Swaps in an antibody Fv against glycine cleavage system H protein

The target is glycine cleavage system H protein from the Terrabacteria group: MTFEFEYPDNLRYTESHEYVRLEGEIATIGISSFAIRELGDIVFFELPKVGDTIVAGEPIGTVESVKAVAELYAPVSGTVTAQHGDVVDDPALVMDDPYDDGWLFQVRVDNPDTALAGTLGAGEYRARVEGEG

The starting Fv, numbered sequentially along each chain: VH: DVQLQESGPSLVKPSQTLSLTCSVTGDFNSKEFWSWIRKFPGNRLEYMGFVGVKASPIYNPSLKSRISITRDTSKNQYYLDLNSVTTEDTATYYCANTNGEYWGQGTLVTVSA VL: DIVLTQSPATLSVTPGNSVSLSCRASQSIYDDLHWYQQKSHESPRLLIKYASESVSGIPSRFSGSGSGTDFTLSINSVETEDFGMYFCQQDRSAHQTFGGGTKLEIK

Predicted complex (target, then binder):
């Protein structure tokens, strides 16, 4: 099973390896393929609950893999509107497709015009994780 | 700085449950994962499973119907139960953190009538 | 299951010479391959993590290389205390596995 790194151009990324897809005022959030490679098989997600308010940059949950626990950080500020129940019940689903079927939760952002401030485009993110400056 | 010690019976009869305790002392990371590994006669190592922080335990599929790994975080103890043992379960049993930095000394368990 | 195949099964060496031990994975495990030493009546001892990362307290004569499916543990100038069993182990998947081991013995 060979896994190649992909960083879709339509997403924004964080230094802690969360991604964001913003459509109108709804942000869909997950973890990048780089994070999955580093963590290995995922066995547990602790996600913010529906109704929770989150602030960009703050810790909001955890992910457990076969070998490590990592913090999840909010890529945007807003109110959590959904958790991906299938992924919570079966975390292995992120291993096949972290970007479409592997999304983790959704947030109604406070301000769509400024929500993605501080996030990275795919090219800049690739340079960060591959060591290119 | 971190010490692990396995305890439990050294002799178990076939069809009984083998129960072992791993006691952890010292200054260790509260997010450590703890594993059980066994070594058969003939120097073959088998990873049995691990318990994480919040996740359900993950078990070797060949043992899944017979194994249970649990923890008591207030005592820093980690437990292995292996049901319905046979002589094929005779081995030295180790606990370790999953990253492999800390290992117990191992305890030989013999399954014999 | 990810199968790790170690070769040779036994390696005889005169102290002072250098050796290489092989571990081959049945599928790519990236760099999630770790090397252990186990001497008689002792617990396994981690030597190299993530294919090539050094471990504190391990002599510099131990080094690792490789990625994907082919991995090598190198011991430069073998010392008498190095004789024993060597195992590779992968933690890429939830079902972690060990190789069958290589016995390093005095020639």
């Amino acid at each position: 099973m060979t896994f190649e790194f992909e960083y879709p151009d339509n997403l924004r990324y964080t230094e802690s390896h969360e991604y964001v897809r913003l459509e109108g005022e709804i942000a869909t959030i997950g973890i990048s393929s780089f994070a999955i490679r580093e963590l290995g098989d995922i066995v547990f997600f602790e996600l913010p609950k529906v109704g929770d308010t989150i602030v960009a940059g703050e810790p909001i949950g955890t992910v457990e893999s076969v070998k490590a626990v990592a913090e999840l950080y909010a890529p945007v500020s807003g109110t959590v509107t959904a958790q991906h129940g299938d992924v919570v019940d079966d975390p292995a689903l992120v291993m096949d497709d972290p970007y479409d079927d592997g999304w983790l939760f959704q947030v109604r952002v406070d301000n769509p015009d400024t929500a993605l401030a501080g996030t990275l485009g795919a090219g800049e993110y690739r340079a960060r994780v591959e060591g290119e400056g | 700085d971190v010490q692990l010690q396995e305890s439990g019976p050294s002799l178990v009869k076939p069809s009984q449950t083998l129960s072992l305790t791993c006691s952890v002392t010292g200054d260790f990371n509260s997010k450590e994962f703890w594993s059980w590994i066994r070594k058969f006669p003939g120097n073959r190592l088998e990873y049995m499973g691990f318990v994480g922080v919040k996740a359900s335990p993950i078990y070797n599929p060949s043992l899944k119907s017979r194994i249970s790994i649990t923890r008591d975080t207030s005592k820093n103890q980690y437990y292995l139960d292996l049901n319905s043992v046979t002589t094929e379960d005779t081995a030295t049993y180790y606990c370790a953190n999953t990253n492999g930095e800390y290992w117990g000394q191992g305890t030989l368990v013999t399954v014999s009538a | 299951d990810i199968v790790l195949t170690q070769s040779p099964a036994t390696l005889s060496v005169t102290p002072g010479n250098s050796v290489s031990l092989s571990c081959r994975a049945s599928q790519s495990i990236y760099d999630d391959l770790h090397w252990y030493q186990q001497k008689s009546h002792e617990s396994p001892r981690l030597l190299i993590k993530y294919a090539s990362e050094s471990v504190s307290g391990i002599p510099s004569r131990f080094s690792g290389s490789g990625s994907g499916t082919d991995f090598t543990l190198s011991i430069n100038s073998v010392e008498t205390e190095d004789f024993g069993m060597y195992f590779c182990q992968q933690d890429r998947s939830a079902h972690q596995t060990f190789g069958g081991g290589t016995k390093l013995e005095i020639k």

All structures here are computer models, and the binding outcomes drawn from them are predictions, not measurements.

1. Swapping in VL Y30→W (CDR-L1) and VL S93→T (CDR-L3) is predicted to leave binding about the same. Y30 packs against target F3 and the helix residue R37, and the larger tryptophan does likewise while also reaching F5. T93, like serine, only grazes target D41 and V66. The starting design stays.

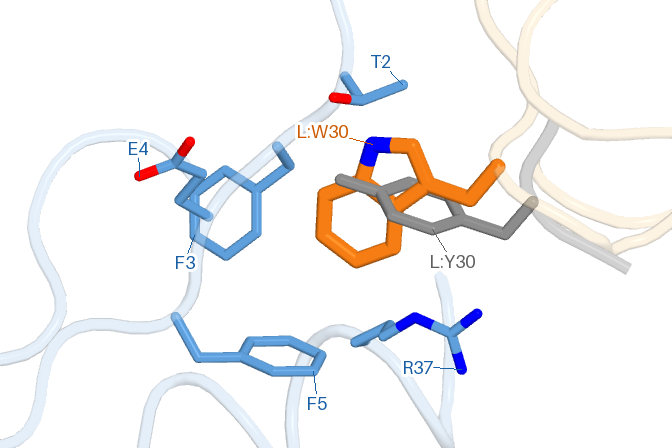
VL Y30→W near target F3, F5 and R37, with the old side chain gray, the new one orange and target residues blue. In every panel, a dashed line is a polar contact in that particular model; the text counts only contacts that most of the models share.

2. What VL Y30→S does, basically, is sharply reduce predicted binding. No reliable pose emerges. Serine is probably too small to replace the ring that lay against target F3 and R37, so tyrosine stays.

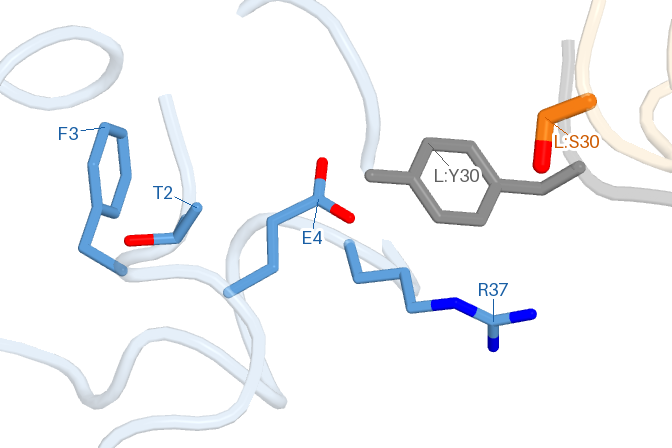
VL Y30→S near target F3 and R37.

3. When VH N99→Q (CDR-H3) goes in, predicted binding holds roughly steady. Both amides just brush target K67, so the extra length seems to offer little. The swap is not kept.

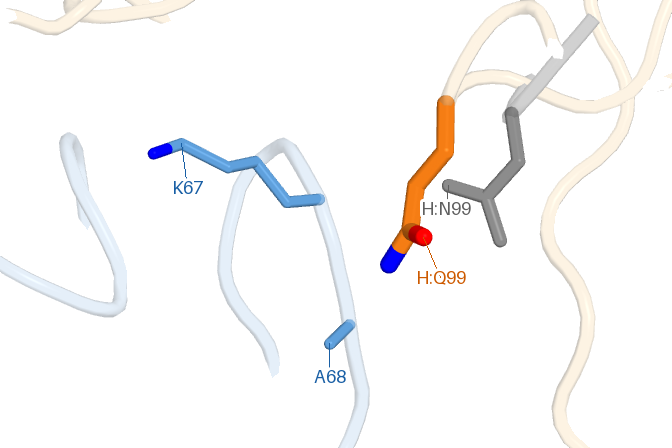
VH N99→Q near target K67 and A68.

4. Judged against the best design so far, VL R92→K with VL A94→S (both CDR-L3) gives far weaker predicted binding, with no dependable pose. R92 had hydrogen-bonded to the backbone of target R37 and packed against G40, while A94 made a backbone hydrogen bond to D41. Either swap could disturb that arrangement, and both are dropped.

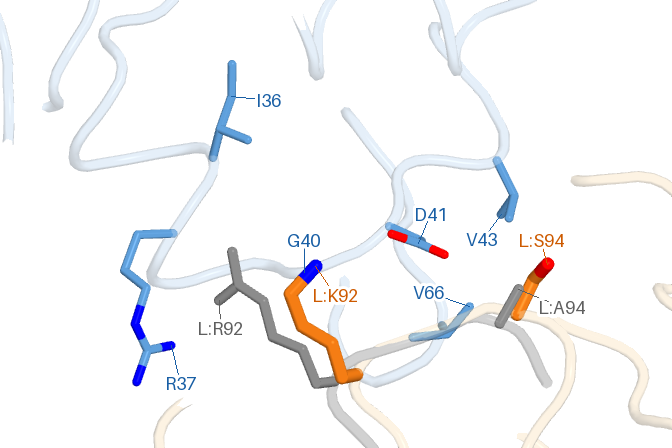
VL R92→K and A94→S near target R37, G40 and D41.

5. Swapping in VL D91→L (CDR-L3) gives a stronger predicted binder. The aspartate's salt bridge to target K67 disappears, and leucine merely grazes V66. VL D32, already salt-bridged to K67, now packs against it too, while VL R92 brings a like charge close and VH F33 leaves K67 and A68. The contacts don't readily explain the gain, though D32 may be all the negative charge this lysine needs. L91 is carried forward.

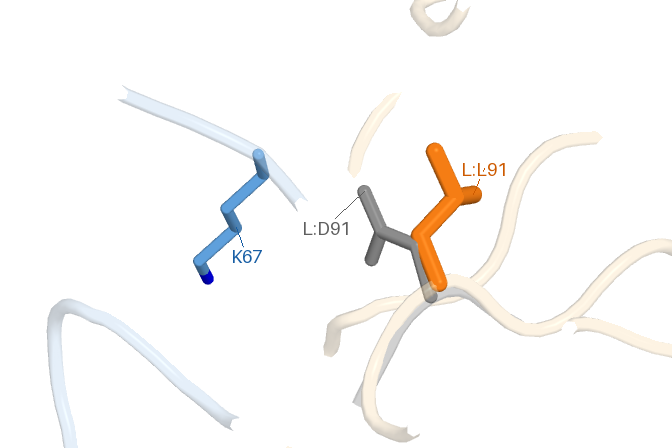
VL D91→L beside target K67.

6. What VH K54→F (CDR-H2) does is reduce predicted binding. Lysine packs against the target's strand residues F44 and E46 and salt-bridges to E46. Phenylalanine keeps F44 and the backbone hydrogen bond to E64, but trades E46 for T62 and V69. Elsewhere, VL D31 gains a salt bridge to target R37, and the packing around K67 shifts. This acidic patch may prefer a flexible polar side chain to a ring, so K54 stays.

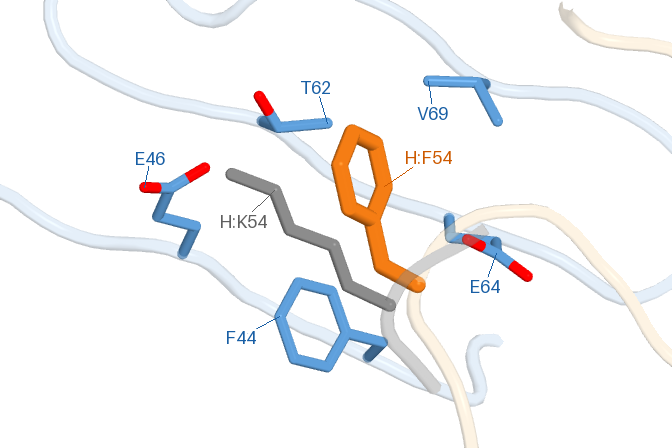
VH K54→F among target F44, E46, T62, E64 and V69.

7. When VH F33→Q (CDR-H1) and VL A94→K enter the best design so far, predicted binding improves. F33 lay against target E64 and V69, whereas glutamine keeps V69 and hydrogen-bonds to the backbone of S65. K94 retains the backbone bond to target D41, and VL Q96 gains a hydrogen bond to the backbone of V66. Satisfying the target's backbone plausibly helps, but neither swap can be credited alone. Both are kept.

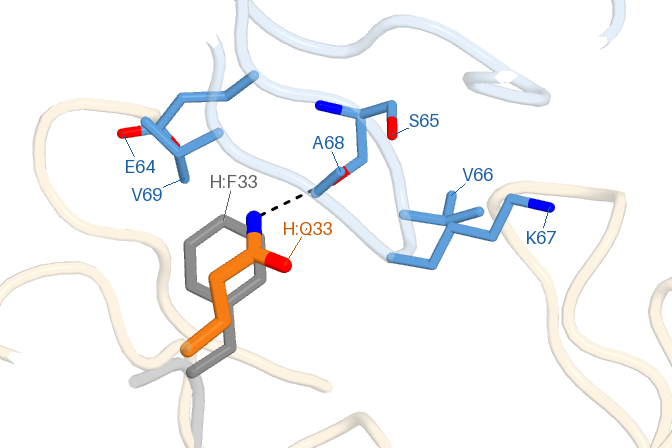
VH F33→Q beside the target stretch from E64 to V69.

8. Judged against the best design so far, VH T98→V (CDR-H3) with VL S93→I improves predicted binding. Threonine only skimmed target V66, while the similarly shaped but nonpolar valine packs against K67, whose long hydrocarbon stem may suit it. I93 still hardly meets target D41 and V66. Meanwhile, VH Q33 adds a hydrogen bond to the backbone of target A68, and VH K31 and V53 pack against E71 and V69, respectively. The pair is carried forward, with their separate shares unknown.

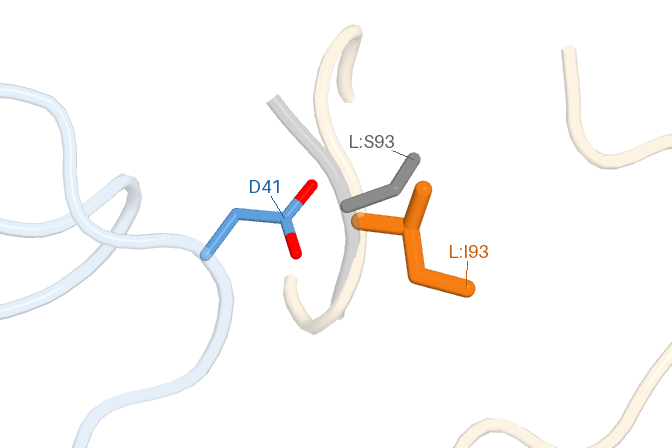
VL S93→I near target D41.

9. Swapping in VL D32→Y (CDR-L1) leaves a much weaker predicted binder that cannot be placed with confidence. D32 packed against target K67 and supplied its remaining salt bridge. Tyrosine removes that charge and adds bulk, and either could explain the drop. D32 stays.

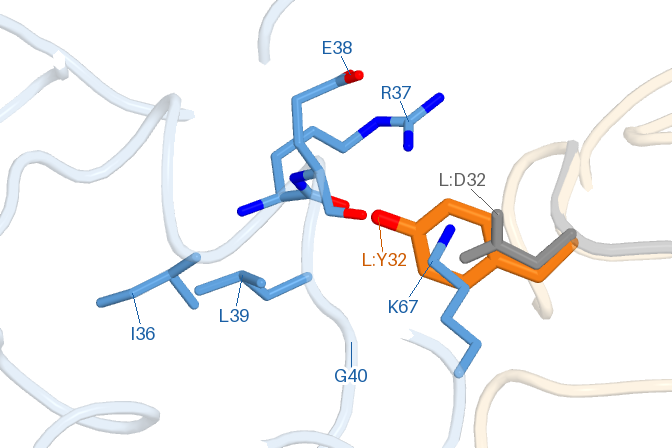
VL D32→Y, laid onto the earlier design's pose, near target R37 and K67.

10. What VH K54→M and VL Y30→K do together is greatly reduce predicted binding, leaving no trustworthy pose. Methionine cannot make the salt bridge to target E46, and lysine replaces the ring on target R37 with a like charge. Step 2 makes the lost ring a reasonable suspect, though it isn't isolated here. Neither swap is kept.

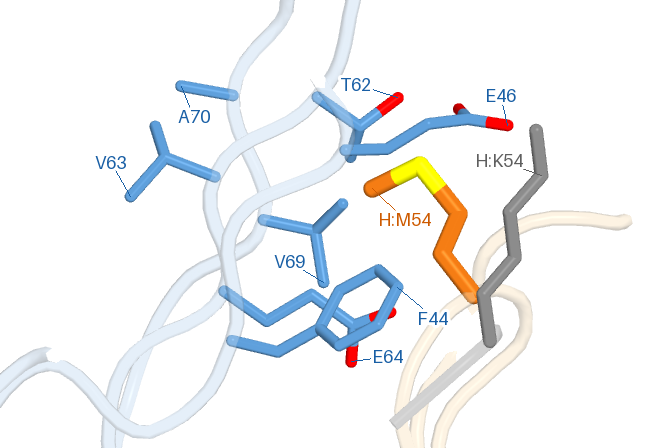
VH K54→M, laid onto the earlier design's pose, near target F44, E46 and E64.

11. When VL D31→E (CDR-L1) and VL R92→K go in, predicted binding declines. E31 keeps the salt bridge to target R37. K92 keeps arginine's hydrogen bonds to the R37 and D41 backbones and its packing on G40, but no longer lies against R37. VH V53 also loses target V69. These small shifts don't clearly explain the result, although R92→K was also part of the drop in step 4. Both swaps are discarded.

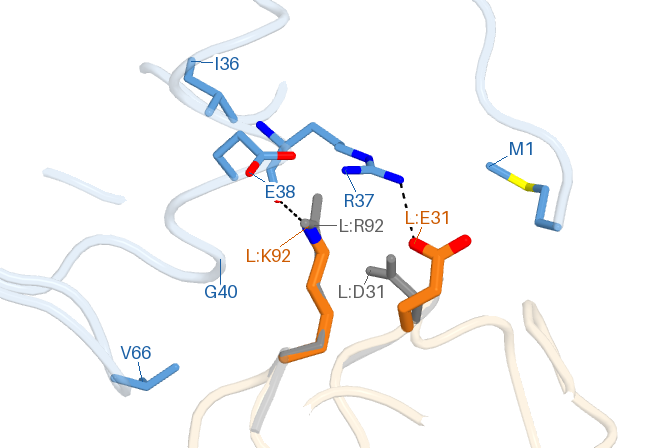
VL R92→K and D31→E near target R37, E38 and G40.

12. Judged against the best design so far, VL Y30→W on its own makes little predicted difference. Either ring packs against target R37, although with tryptophan VL R92 stops doing so. As in step 1, a larger aromatic seems acceptable without adding anything. Y30 stays.

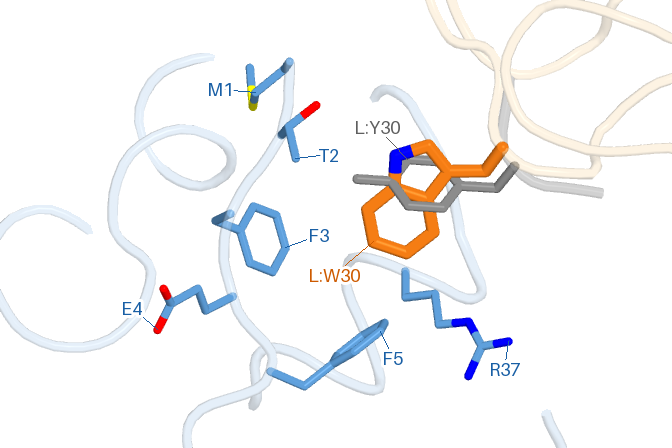
VL Y30→W near target F3, F5 and R37.

13. Swapping in VH Q33→K and VL Q96→H (CDR-L3) makes a far weaker predicted binder, without a credible pose. Q33 had hydrogen-bonded to the target backbone at S65 and A68, and Q96 at V66. The replacements may not match that geometry, and lysine also brings positive charge near target K67. Both glutamines stay.

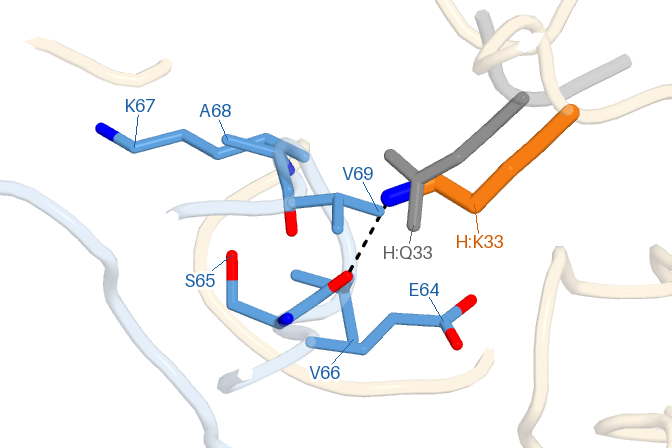
VH Q33→K beside target S65, V66, K67 and A68.

14. What VL L91→F does, basically, is cut predicted binding steeply. Leucine by now packs against target K67, and so does phenylalanine. However, VL R92 moves close to that lysine's like charge, VL I93 and K94 settle against target D41, and VH V53 loses V69. The rigid ring may be too bulky, nudging CDR-L3 out of place. L91 stays.

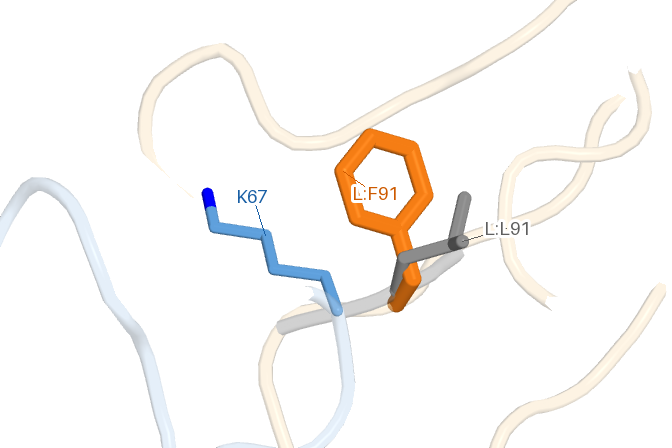
VL L91→F beside target K67.

15. When VH G52→H and VH V53→K (both CDR-H2) are introduced, predicted binding falls a long way and no convincing pose remains. G52 sat just at the edge of target E64, while V53 made a backbone hydrogen bond to E64 and packed against V69. Larger side chains may crowd this close approach to the target strand. Both are dropped.

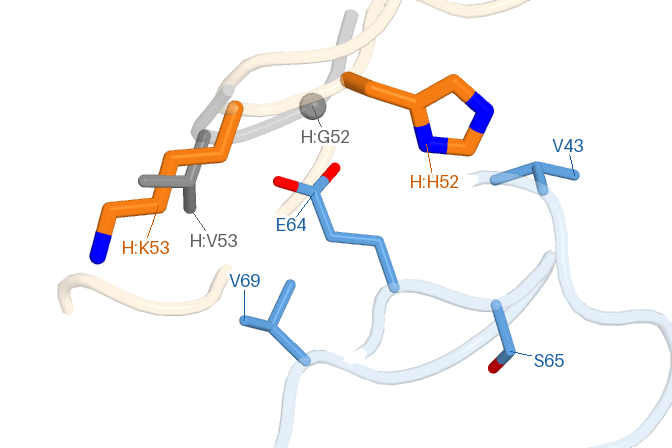
VH G52→H and V53→K near target E64, S65 and V69.

16. Judged against the best design so far, VH K54→Q with VL I93→M leaves predicted binding about level. Glutamine gives up the salt bridge to target E46 but hydrogen-bonds to T62, keeping the F44 packing and the backbone bond to E64. M93 packs against target D41, which isoleucine only grazed. The salt bridge therefore looks replaceable, unless methionine is compensating for its loss. Neither swap is kept.

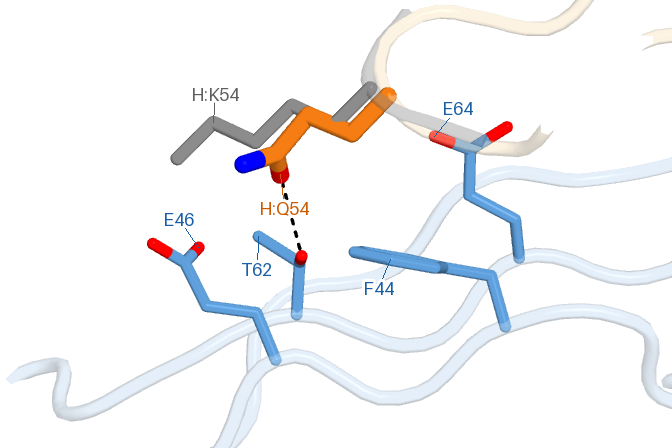
VH K54→Q among target F44, E46, T62 and E64.

The best design overall comes from step 8 and carries VH F33→Q and T98→V with VL D91→L, S93→I and A94→K. It is predicted to bind far better than the start, with moderate confidence in the modeled interface.

Its sequence is: VH: DVQLQESGPSLVKPSQTLSLTCSVTGDFNSKEQWSWIRKFPGNRLEYMGFVGVKASPIYNPSLKSRISITRDTSKNQYYLDLNSVTTEDTATYYCANVNGEYWGQGTLVTVSA VL: DIVLTQSPATLSVTPGNSVSLSCRASQSIYDDLHWYQQKSHESPRLLIKYASESVSGIPSRFSGSGSGTDFTLSINSVETEDFGMYFCQQLRIKHQTFGGGTKLEIK

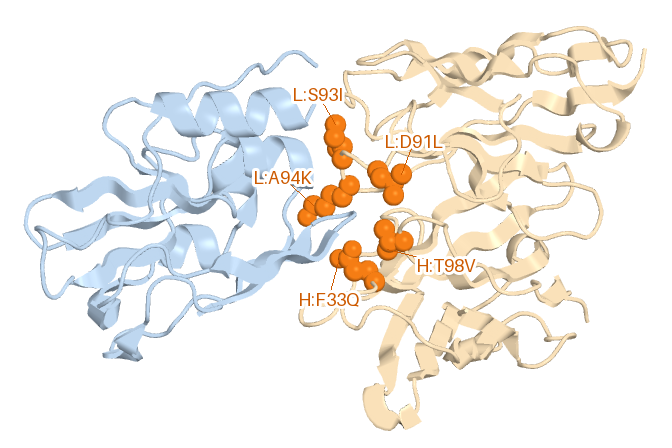
The whole final complex, with the target pale blue, the binder pale orange and side chains that differ from the start shown as orange spheres.

So what does this target want? Around its K67, the predictions favor an acid at VL 32 and modest aliphatic side chains at VL 91 and VH 98. Along the target backbone from S65 to A68, they favor glutamines at VH 33 and VL 96. Target R37 is best served by an aromatic at VL 30, with D31 and R92 alongside, while VL 92 and 94 hold D41 through backbone bonds. At target F44, E46 and E64, the models favor a compact VH G52 and V53 followed by a long polar residue at VH 54. The preferences at VH 33, 52, 53 and 98 and VL 31, 92 and 96 are less certain, since they rest on paired swaps.

The predictions argue against losing the ring at VL 30, putting rings at VL 32, VL 91 or VH 54, and enlarging VH 52 and 53 together.